Target, a bacterial DUF433 domain-containing protein: MRIQIPATVDLAKYIETSMFGDRPHIRGRRVPVATIVHSACSQQWGVSELAYQFSLSEAEVLAALLYYEEHKGDIEAQEMVYQAELDRMNGLYGKD

Starting design, a 92-residue helical minibinder: SRDEFRAASKKIEALDKALEKAIKTLSKDEIEKLLKKLVKKVFPHSPKFQKFVERSIEYLFSKADDSKSVAKAANRALDLIVEMAARYFLNQ

Modelled complex:
């Protein structure tokens, strides 16, 4: 019997960019790739805990982590744009 | 806490799944009110977060004057609720 090693993970099966202001996110879910990665870093969560917390399969979590590694610069630039939008909205209501 | 974020996420997902129908069947004001109601359910013990998110939703809807822009405002409002829940429960 020969062990088969998957050739590639088809990231388009799990990740899309057509919603949420073009932020890459889990297909069919309102969960951005950046949110998964940043939460993993801040909470020091592994794949199983991320899957639990975001109600995702481990395959979806792994796809998000791989997608981030492949698109890291673009994703972080997009996150800076999104943060600027949040700051602008906070500034419009920014009486604290 | 861990369980609070998961519970919040389930509440958000429930409205998200119903959003397309809500946009087709409800007025702009009714949709905005539903989203503000969700905010109170997601952040029941944080008036500061509730206030910020609700005011931001009001801003997003203030720019909406047709069915397409209402749908856009509703989706942006849900995106904001998801982001603020992650920041409040996980990344603070």

The site spans target loops holding Phe20, Arg23, Arg29 and Arg30, the stretch from His38 to Ser55, and a helix running through Tyr82 to Tyr93. The binder meets it with helices 1, 3 and 4. Nothing here has been made or tested, so structures and binding effects are all predictions. Each design is built on the best one so far, called the parent.

## Design 1: positions 2 and 59

The predicted affinity conferred by Arg2 to Leu and Tyr59 to Val trails that of the parent. In helix 1, Leu2 trades a salt bridge with target Glu49 for packing on target Trp45. In helix 3, Val59 loses the tyrosine's contact with target Tyr93, probably because it is too short.

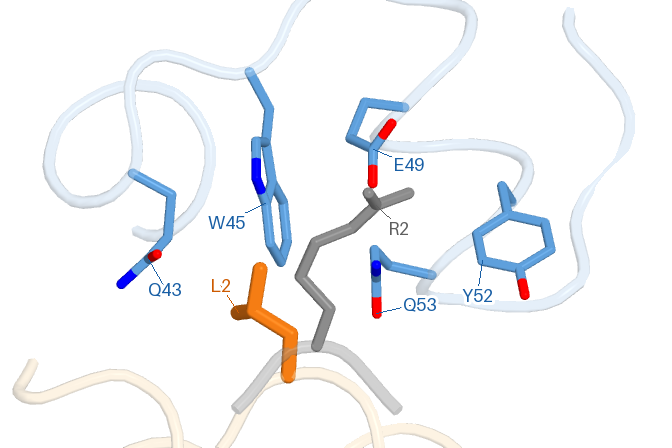
Arg2 to Leu near target Trp45 and Glu49, with the old side chain gray, the new one orange and target residues blue. These views use one predicted model apiece and draw its polar contacts as dashes; only those that persist from model to model count as bonds in the text.

## Design 2: positions 5 and 6

Once Phe5 to Leu and Arg6 to Gln are in the sequence, affinity is expected to be lower. Leu5 still touches target Phe54, and Gln6 still hydrogen bonds to target Ser55. The arginine's bond to the backbone of target Tyr52 is gone, however, and new contacts nearby apparently do not compensate.

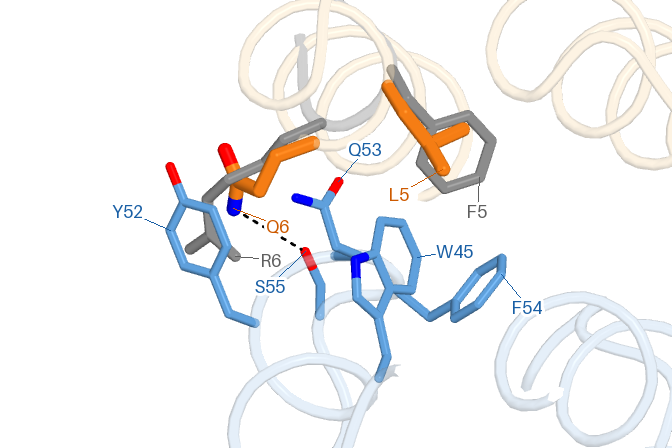
Phe5 to Leu and Arg6 to Gln beside target Tyr52, Phe54 and Ser55.

## Design 3: positions 5 and 55

For Phe5 to Thr with Arg55 to Leu, the computed call on binding is strongly unfavorable. Leu55 lies against target Tyr93 as the arginine does. Thr5 keeps target Gln53 but loses target Phe54, which suggests that a small polar side chain is a poor partner for that ring.

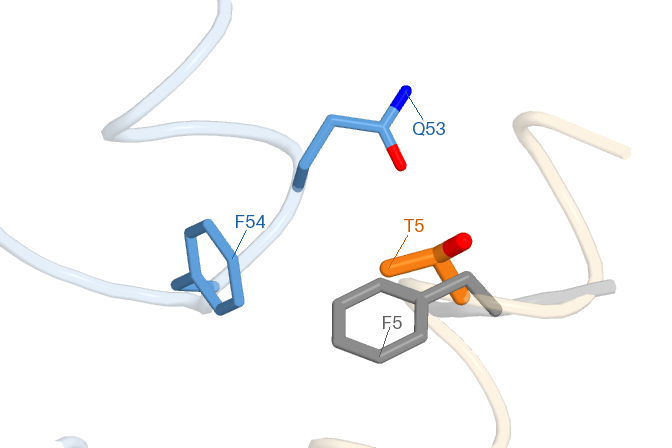
Phe5 to Thr with target Gln53 and Phe54.

## Design 4: positions 3, 47, 59 and 75

Here the substitutions are Asp3 to Lys, Pro47 to Lys, Tyr59 to His and Asn75 to Ser, and modelled binding is diminished. Neither lysine settles against the target, and His59 stays on target Tyr93. In helix 4, Ser75 picks up target Phe20 and keeps a hydrogen bond to target Arg30, but the backbone bond to that arginine disappears. No single substitution can be blamed.

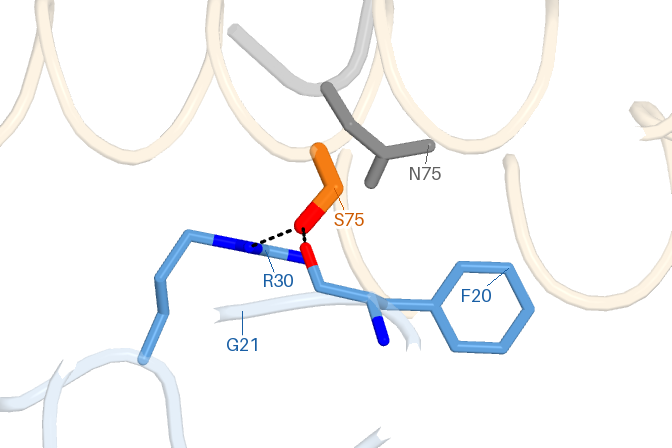
Asn75 to Ser near target Phe20 and Arg30.

## Design 5: positions 2 and 80

With Arg2 to Leu and Leu80 to Met, predicted affinity falls far behind the parent's. In the parent, Arg2 pairs with target Glu49 and Leu80 only grazes target Tyr82 and Leu86. The new complex cannot be modelled reliably, so its contacts offer no explanation.

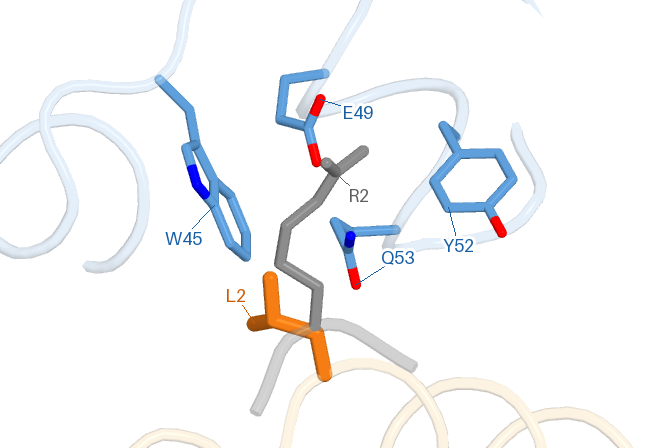
Arg2 to Leu with target Trp45 and Glu49.

## Design 6: positions 3 and 76

Once Asp3 becomes Glu and Arg76 becomes Val, affinity is expected to be much lower. The old residues merely brush target Tyr52 and Glu85, respectively, and the new ones make no lasting contact. Binder Phe5 also slips off target Gln53, but these small changes do not explain so large a drop.

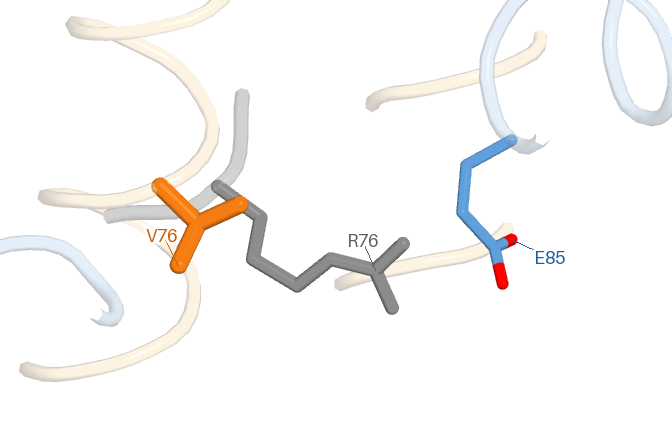
Arg76 to Val near target Glu85.

## Design 7: positions 55 and 80

The predicted verdict on Arg55 to Leu with Leu80 to Ile is unfavorable. Leu55 retains the packing on target Tyr93, while Ile80 remains at the fringe near target Tyr82. Contacts say little here, though isoleucine's branch close to the backbone may suit helix 4 less well.

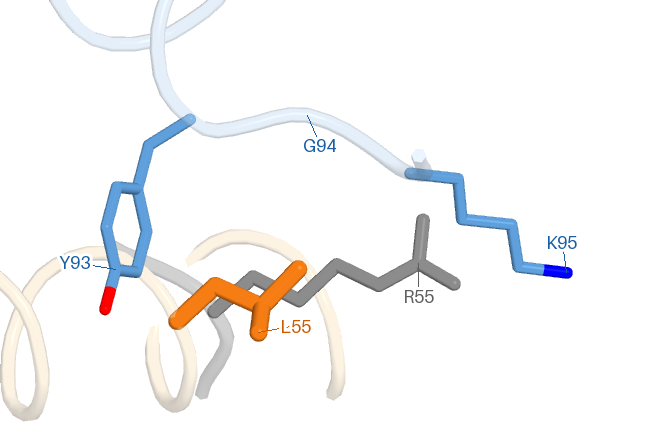
Arg55 to Leu beside target Tyr93.

## Design 8: positions 2 and 9

Next come Arg2 to Ser and Ser9 to Phe, and computed binding is enhanced. Ser9 hardly reaches target Gln53, whereas Phe9 packs against target Val31 and Phe54, plausibly covering a hydrophobic patch that serine leaves open. Ser2 rests on target Trp45, so the salt bridge to target Glu49 is dispensable in this combination. Both substitutions carry forward into the new parent.

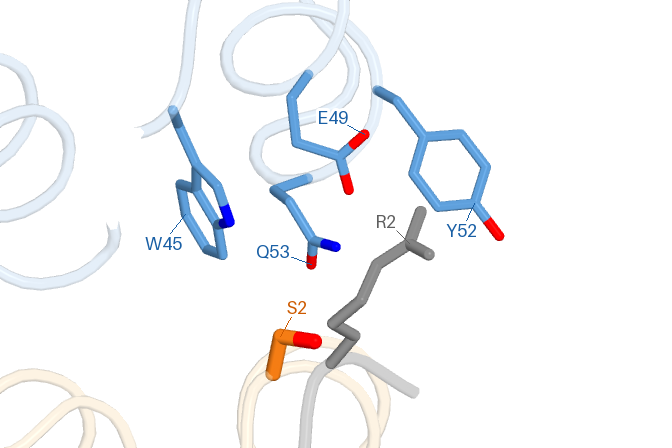
Arg2 to Ser near target Trp45 and Glu49.

## Design 9: positions 16 and 90

The modelled affinity with Asp16 to Met and Leu90 to Asp is below the parent's. Met16 touches target Arg30 but cannot form the salt bridge. Asp90, in helix 4, gains hydrogen bonds to target His38 and Ser39 while leaving target Trp45. Those bonds may not repay the cost of taking a charge out of water.

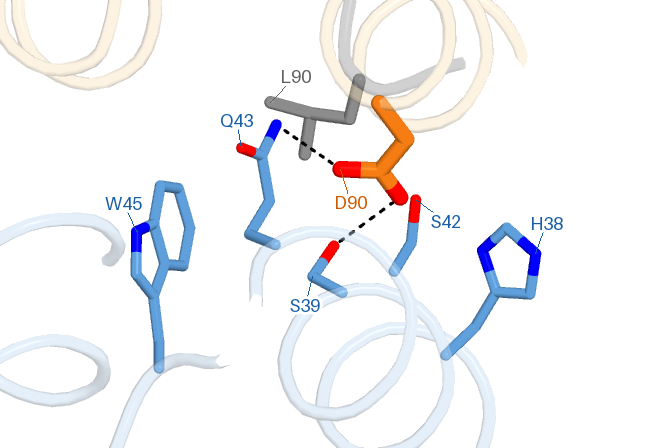
Leu90 to Asp among target His38, Ser39, Gln43 and Trp45.

## Design 10: positions 6 and 52

With Arg6 to Glu and Phe52 to Leu in place, affinity is predicted to be lower. Glu6 still leans on target Tyr52, but a carboxylate cannot donate a hydrogen bond to a backbone carbonyl as arginine can. In helix 3, the smaller Leu52 keeps target Asn90 and loses target Met89.

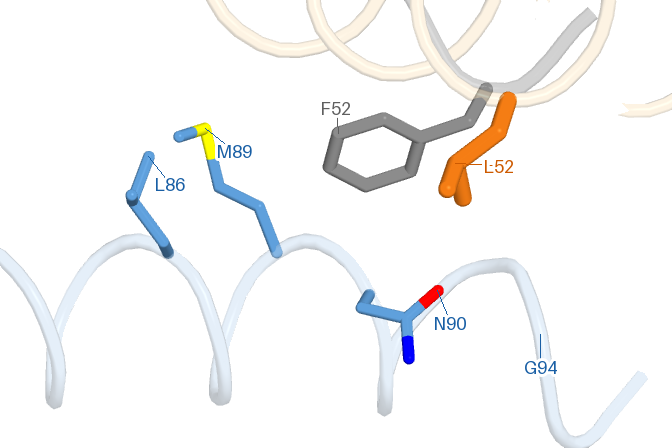
Phe52 to Leu beside target Met89 and Asn90.

## Design 11: positions 31, 55, 59 and 60

Taken together, Ile31 to Val, Arg55 to Asn, Tyr59 to His and Leu60 to Trp get a favorable computed call. Asn55 and His59 preserve the packing on target Tyr93 and add hydrogen bonds to it, with Asn55 reaching its backbone. The bulky Trp60 meets target Met89, which leucine does not, while Val31 in helix 2 stays off the interface.

A closer fit along the target helix is a likely reason, but the credit is shared, and His59 also appears in the weaker design 4. All four substitutions join the parent.

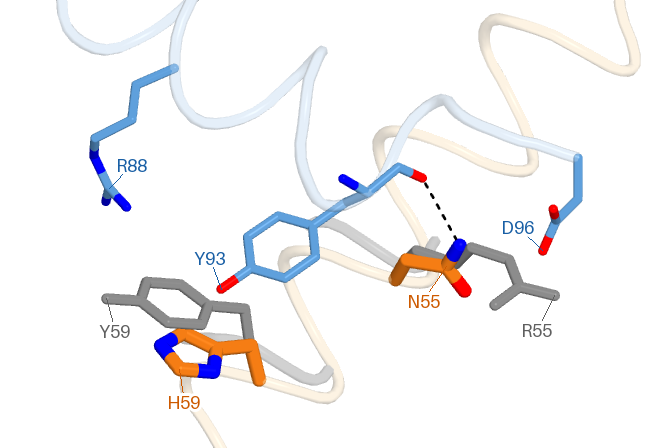
Arg55 to Asn and Tyr59 to His around target Tyr93.

## Design 12: positions 2, 16, 55 and 82

This design has Ser2 to Ala, Asp16 to Gln, Asn55 to Tyr and Val82 to Ala, and predicted binding is greatly diminished. Ala2 stays on target Trp45. At target Arg30, Gln16 reduces a salt bridge to a neutral hydrogen bond and Ala82 gives up most of the valine's packing. Tyr55 also loses the bond to the backbone of target Tyr93, so several losses probably add up.

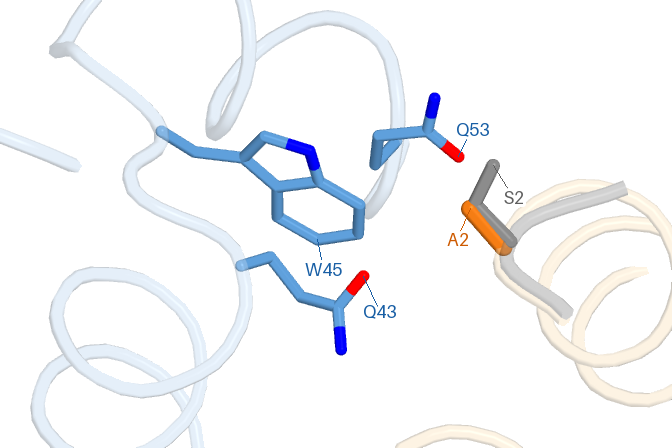
Ser2 to Ala next to target Trp45.

## Design 13: positions 5, 6, 13 and 75

The affinity computed for Phe5 to Asp, Arg6 to Thr, Glu13 to Gln and Asn75 to Lys trails the parent's by a wide margin. Asp5 leaves target Phe54, Thr6 loses the hydrogen bonds around target Tyr52, and Gln13 forfeits the salt bridge to target Arg29. Lys75 scarcely meets target Arg30, perhaps because their charges repel.

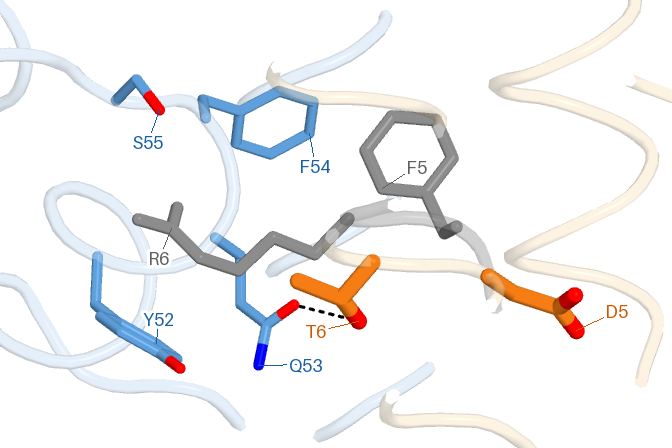
Phe5 to Asp and Arg6 to Thr near target Tyr52, Gln53 and Phe54.

## Design 14: positions 6, 13, 52 and 84

Once Arg6 to Lys, Glu13 to Lys, Phe52 to Tyr and Met84 to Arg are in, expected affinity is far lower. Lys6 preserves some of the arginine's bonds, but Lys13 puts a positive charge beside target Arg29. Arg84 swaps packing on target Leu86 for a hydrogen bond to target Gln83. The binder shifts on the target, with Tyr52 bonding to target Asp87 and both Tyr52 and Asn55 leaving target Tyr93.

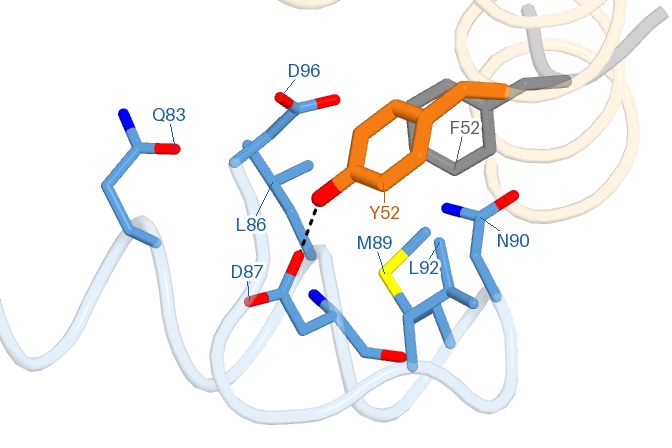
Phe52 to Tyr among target Leu86, Asp87 and Asn90.

## Design 15: positions 54 and 91

For Glu54 to Ile with Asn91 to Phe, the predicted effect on binding is about neutral. Binder position 54 has no stable contact either way. In the terminal loop, Phe91 packs on target His38 and Ser39, but binder Gln92 loses those same partners, so the changes may cancel. The parent stays as it is.

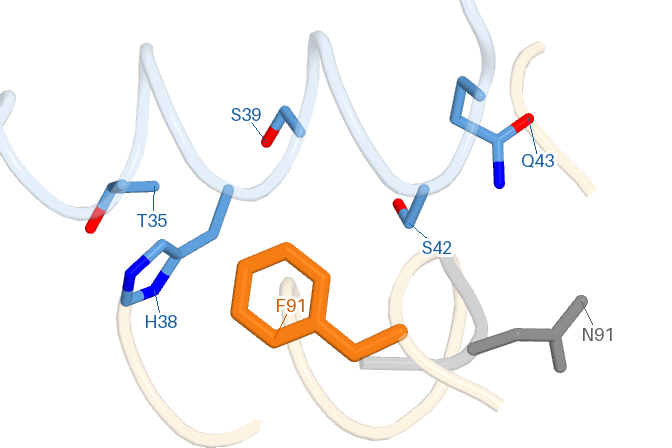
Asn91 to Phe beside target His38 and Ser39.

## Design 16: positions 9, 52, 79 and 87

Here Phe9 to Trp, Phe52 to Ile, Asp79 to Asn and Arg87 to Glu are combined, and modelled binding is sharply diminished. Trp9 keeps target Val31 and Phe54, so the trouble may lie elsewhere. Ile52 retains only target Asn90 from the ring's broad footprint, Asn79 loses the salt bridge to target Arg30, and Glu87 drops the hydrogen bond to target Gln83.

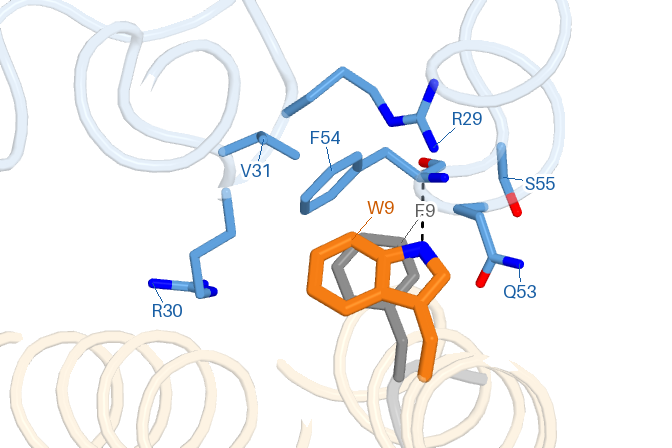
Phe9 to Trp with target Val31 and Phe54.

## Design 17: positions 83 and 92

Predicted affinity with Glu83 to Asp and Gln92 to Leu falls short of the parent's. Asp83 keeps the salt bridge to target Arg23, although its neighbor Met84 comes off target Leu86, possibly because the shorter acid repositions helix 4. Leu92 still touches target His38 but cannot replace the glutamine's hydrogen bond to target Ser39.

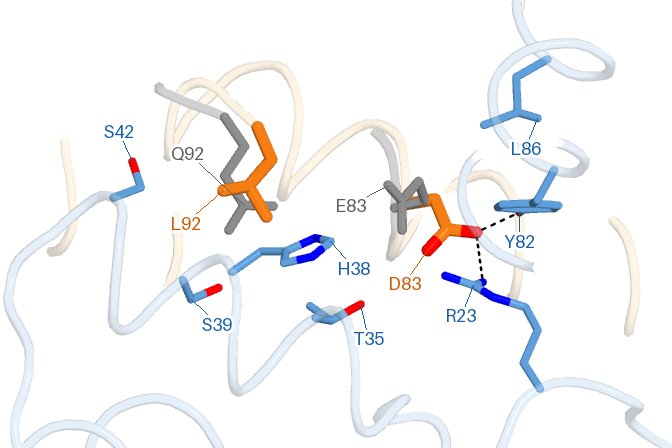
Glu83 to Asp and Gln92 to Leu with target Arg23, His38, Ser39 and Tyr82.

## Design 18: positions 52 and 80

With Phe52 to Trp and Leu80 to Val in the sequence, affinity is expected to be lower. Trp52 covers the same target residues as phenylalanine (Met89, Asn90, Tyr93 and Gly94), so its extra bulk finds no new partner. Val80 moves from target Met89 to Leu86. The contacts do not clearly explain the decline.

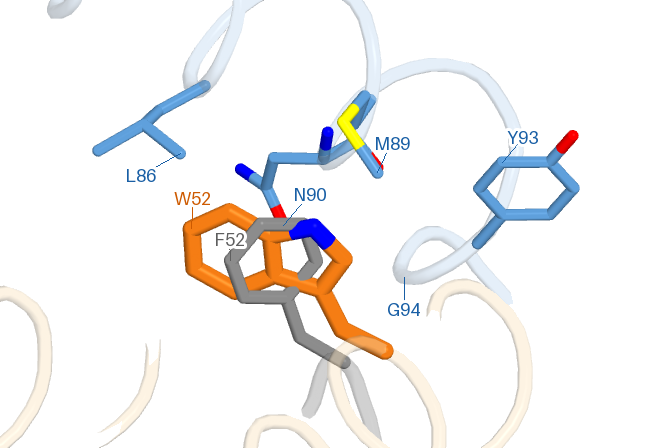
Phe52 to Trp against target Met89, Asn90, Tyr93 and Gly94.

## The resulting binder

Design 11 is the best overall, with a confidently modelled interface and predicted binding far better than the start. It carries Arg2 to Ser, Ser9 to Phe, Ile31 to Val, Arg55 to Asn, Tyr59 to His and Leu60 to Trp.

Final sequence: SSDEFRAAFKKIEALDKALEKAIKTLSKDEVEKLLKKLVKKVFPHSPKFQKFVENSIEHWFSKADDSKSVAKAANRALDLIVEMAARYFLNQ

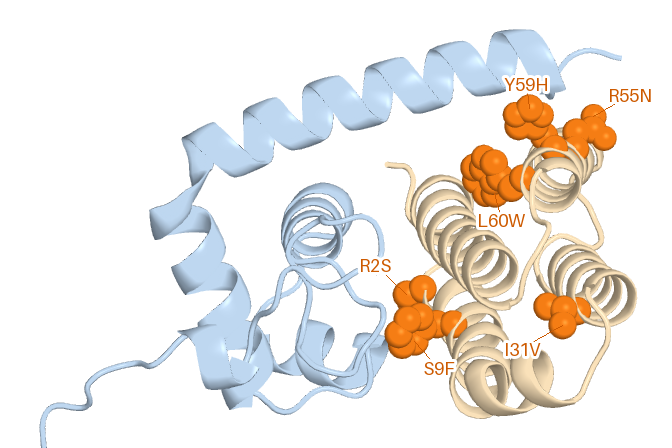
The final complex, with the target pale blue, the binder pale orange and side chains that differ from the start as orange spheres.

Since substitutions are always tested in groups, preferences at single positions are inferences. In helix 1, the predictions favor aromatic rings at binder positions 5 and 9 against target Phe54, and Arg6 bonding around target Tyr52. They also favor acids facing the target's arginines: Glu13 for Arg29, Asp16 and Asp79 for Arg30, and Glu83 for Arg23. Binder Asn75 and Val82 complete the hold on target Arg30.

Along the target's last helix, the favored set is binder Phe52, compact hydrogen-bonding residues at 55 and 59 for target Tyr93, and Trp60 and Leu80 over target Met89. Binder Met84 and Leu90 supply hydrophobic cover for target Leu86 and Trp45, while binder Arg87 and Gln92 add hydrogen bonds. The predictions argue against neutralizing or reversing those acids, shrinking the rings, replacing Phe52 or Leu80 even with similar residues, and putting charges on the hydrophobic contacts.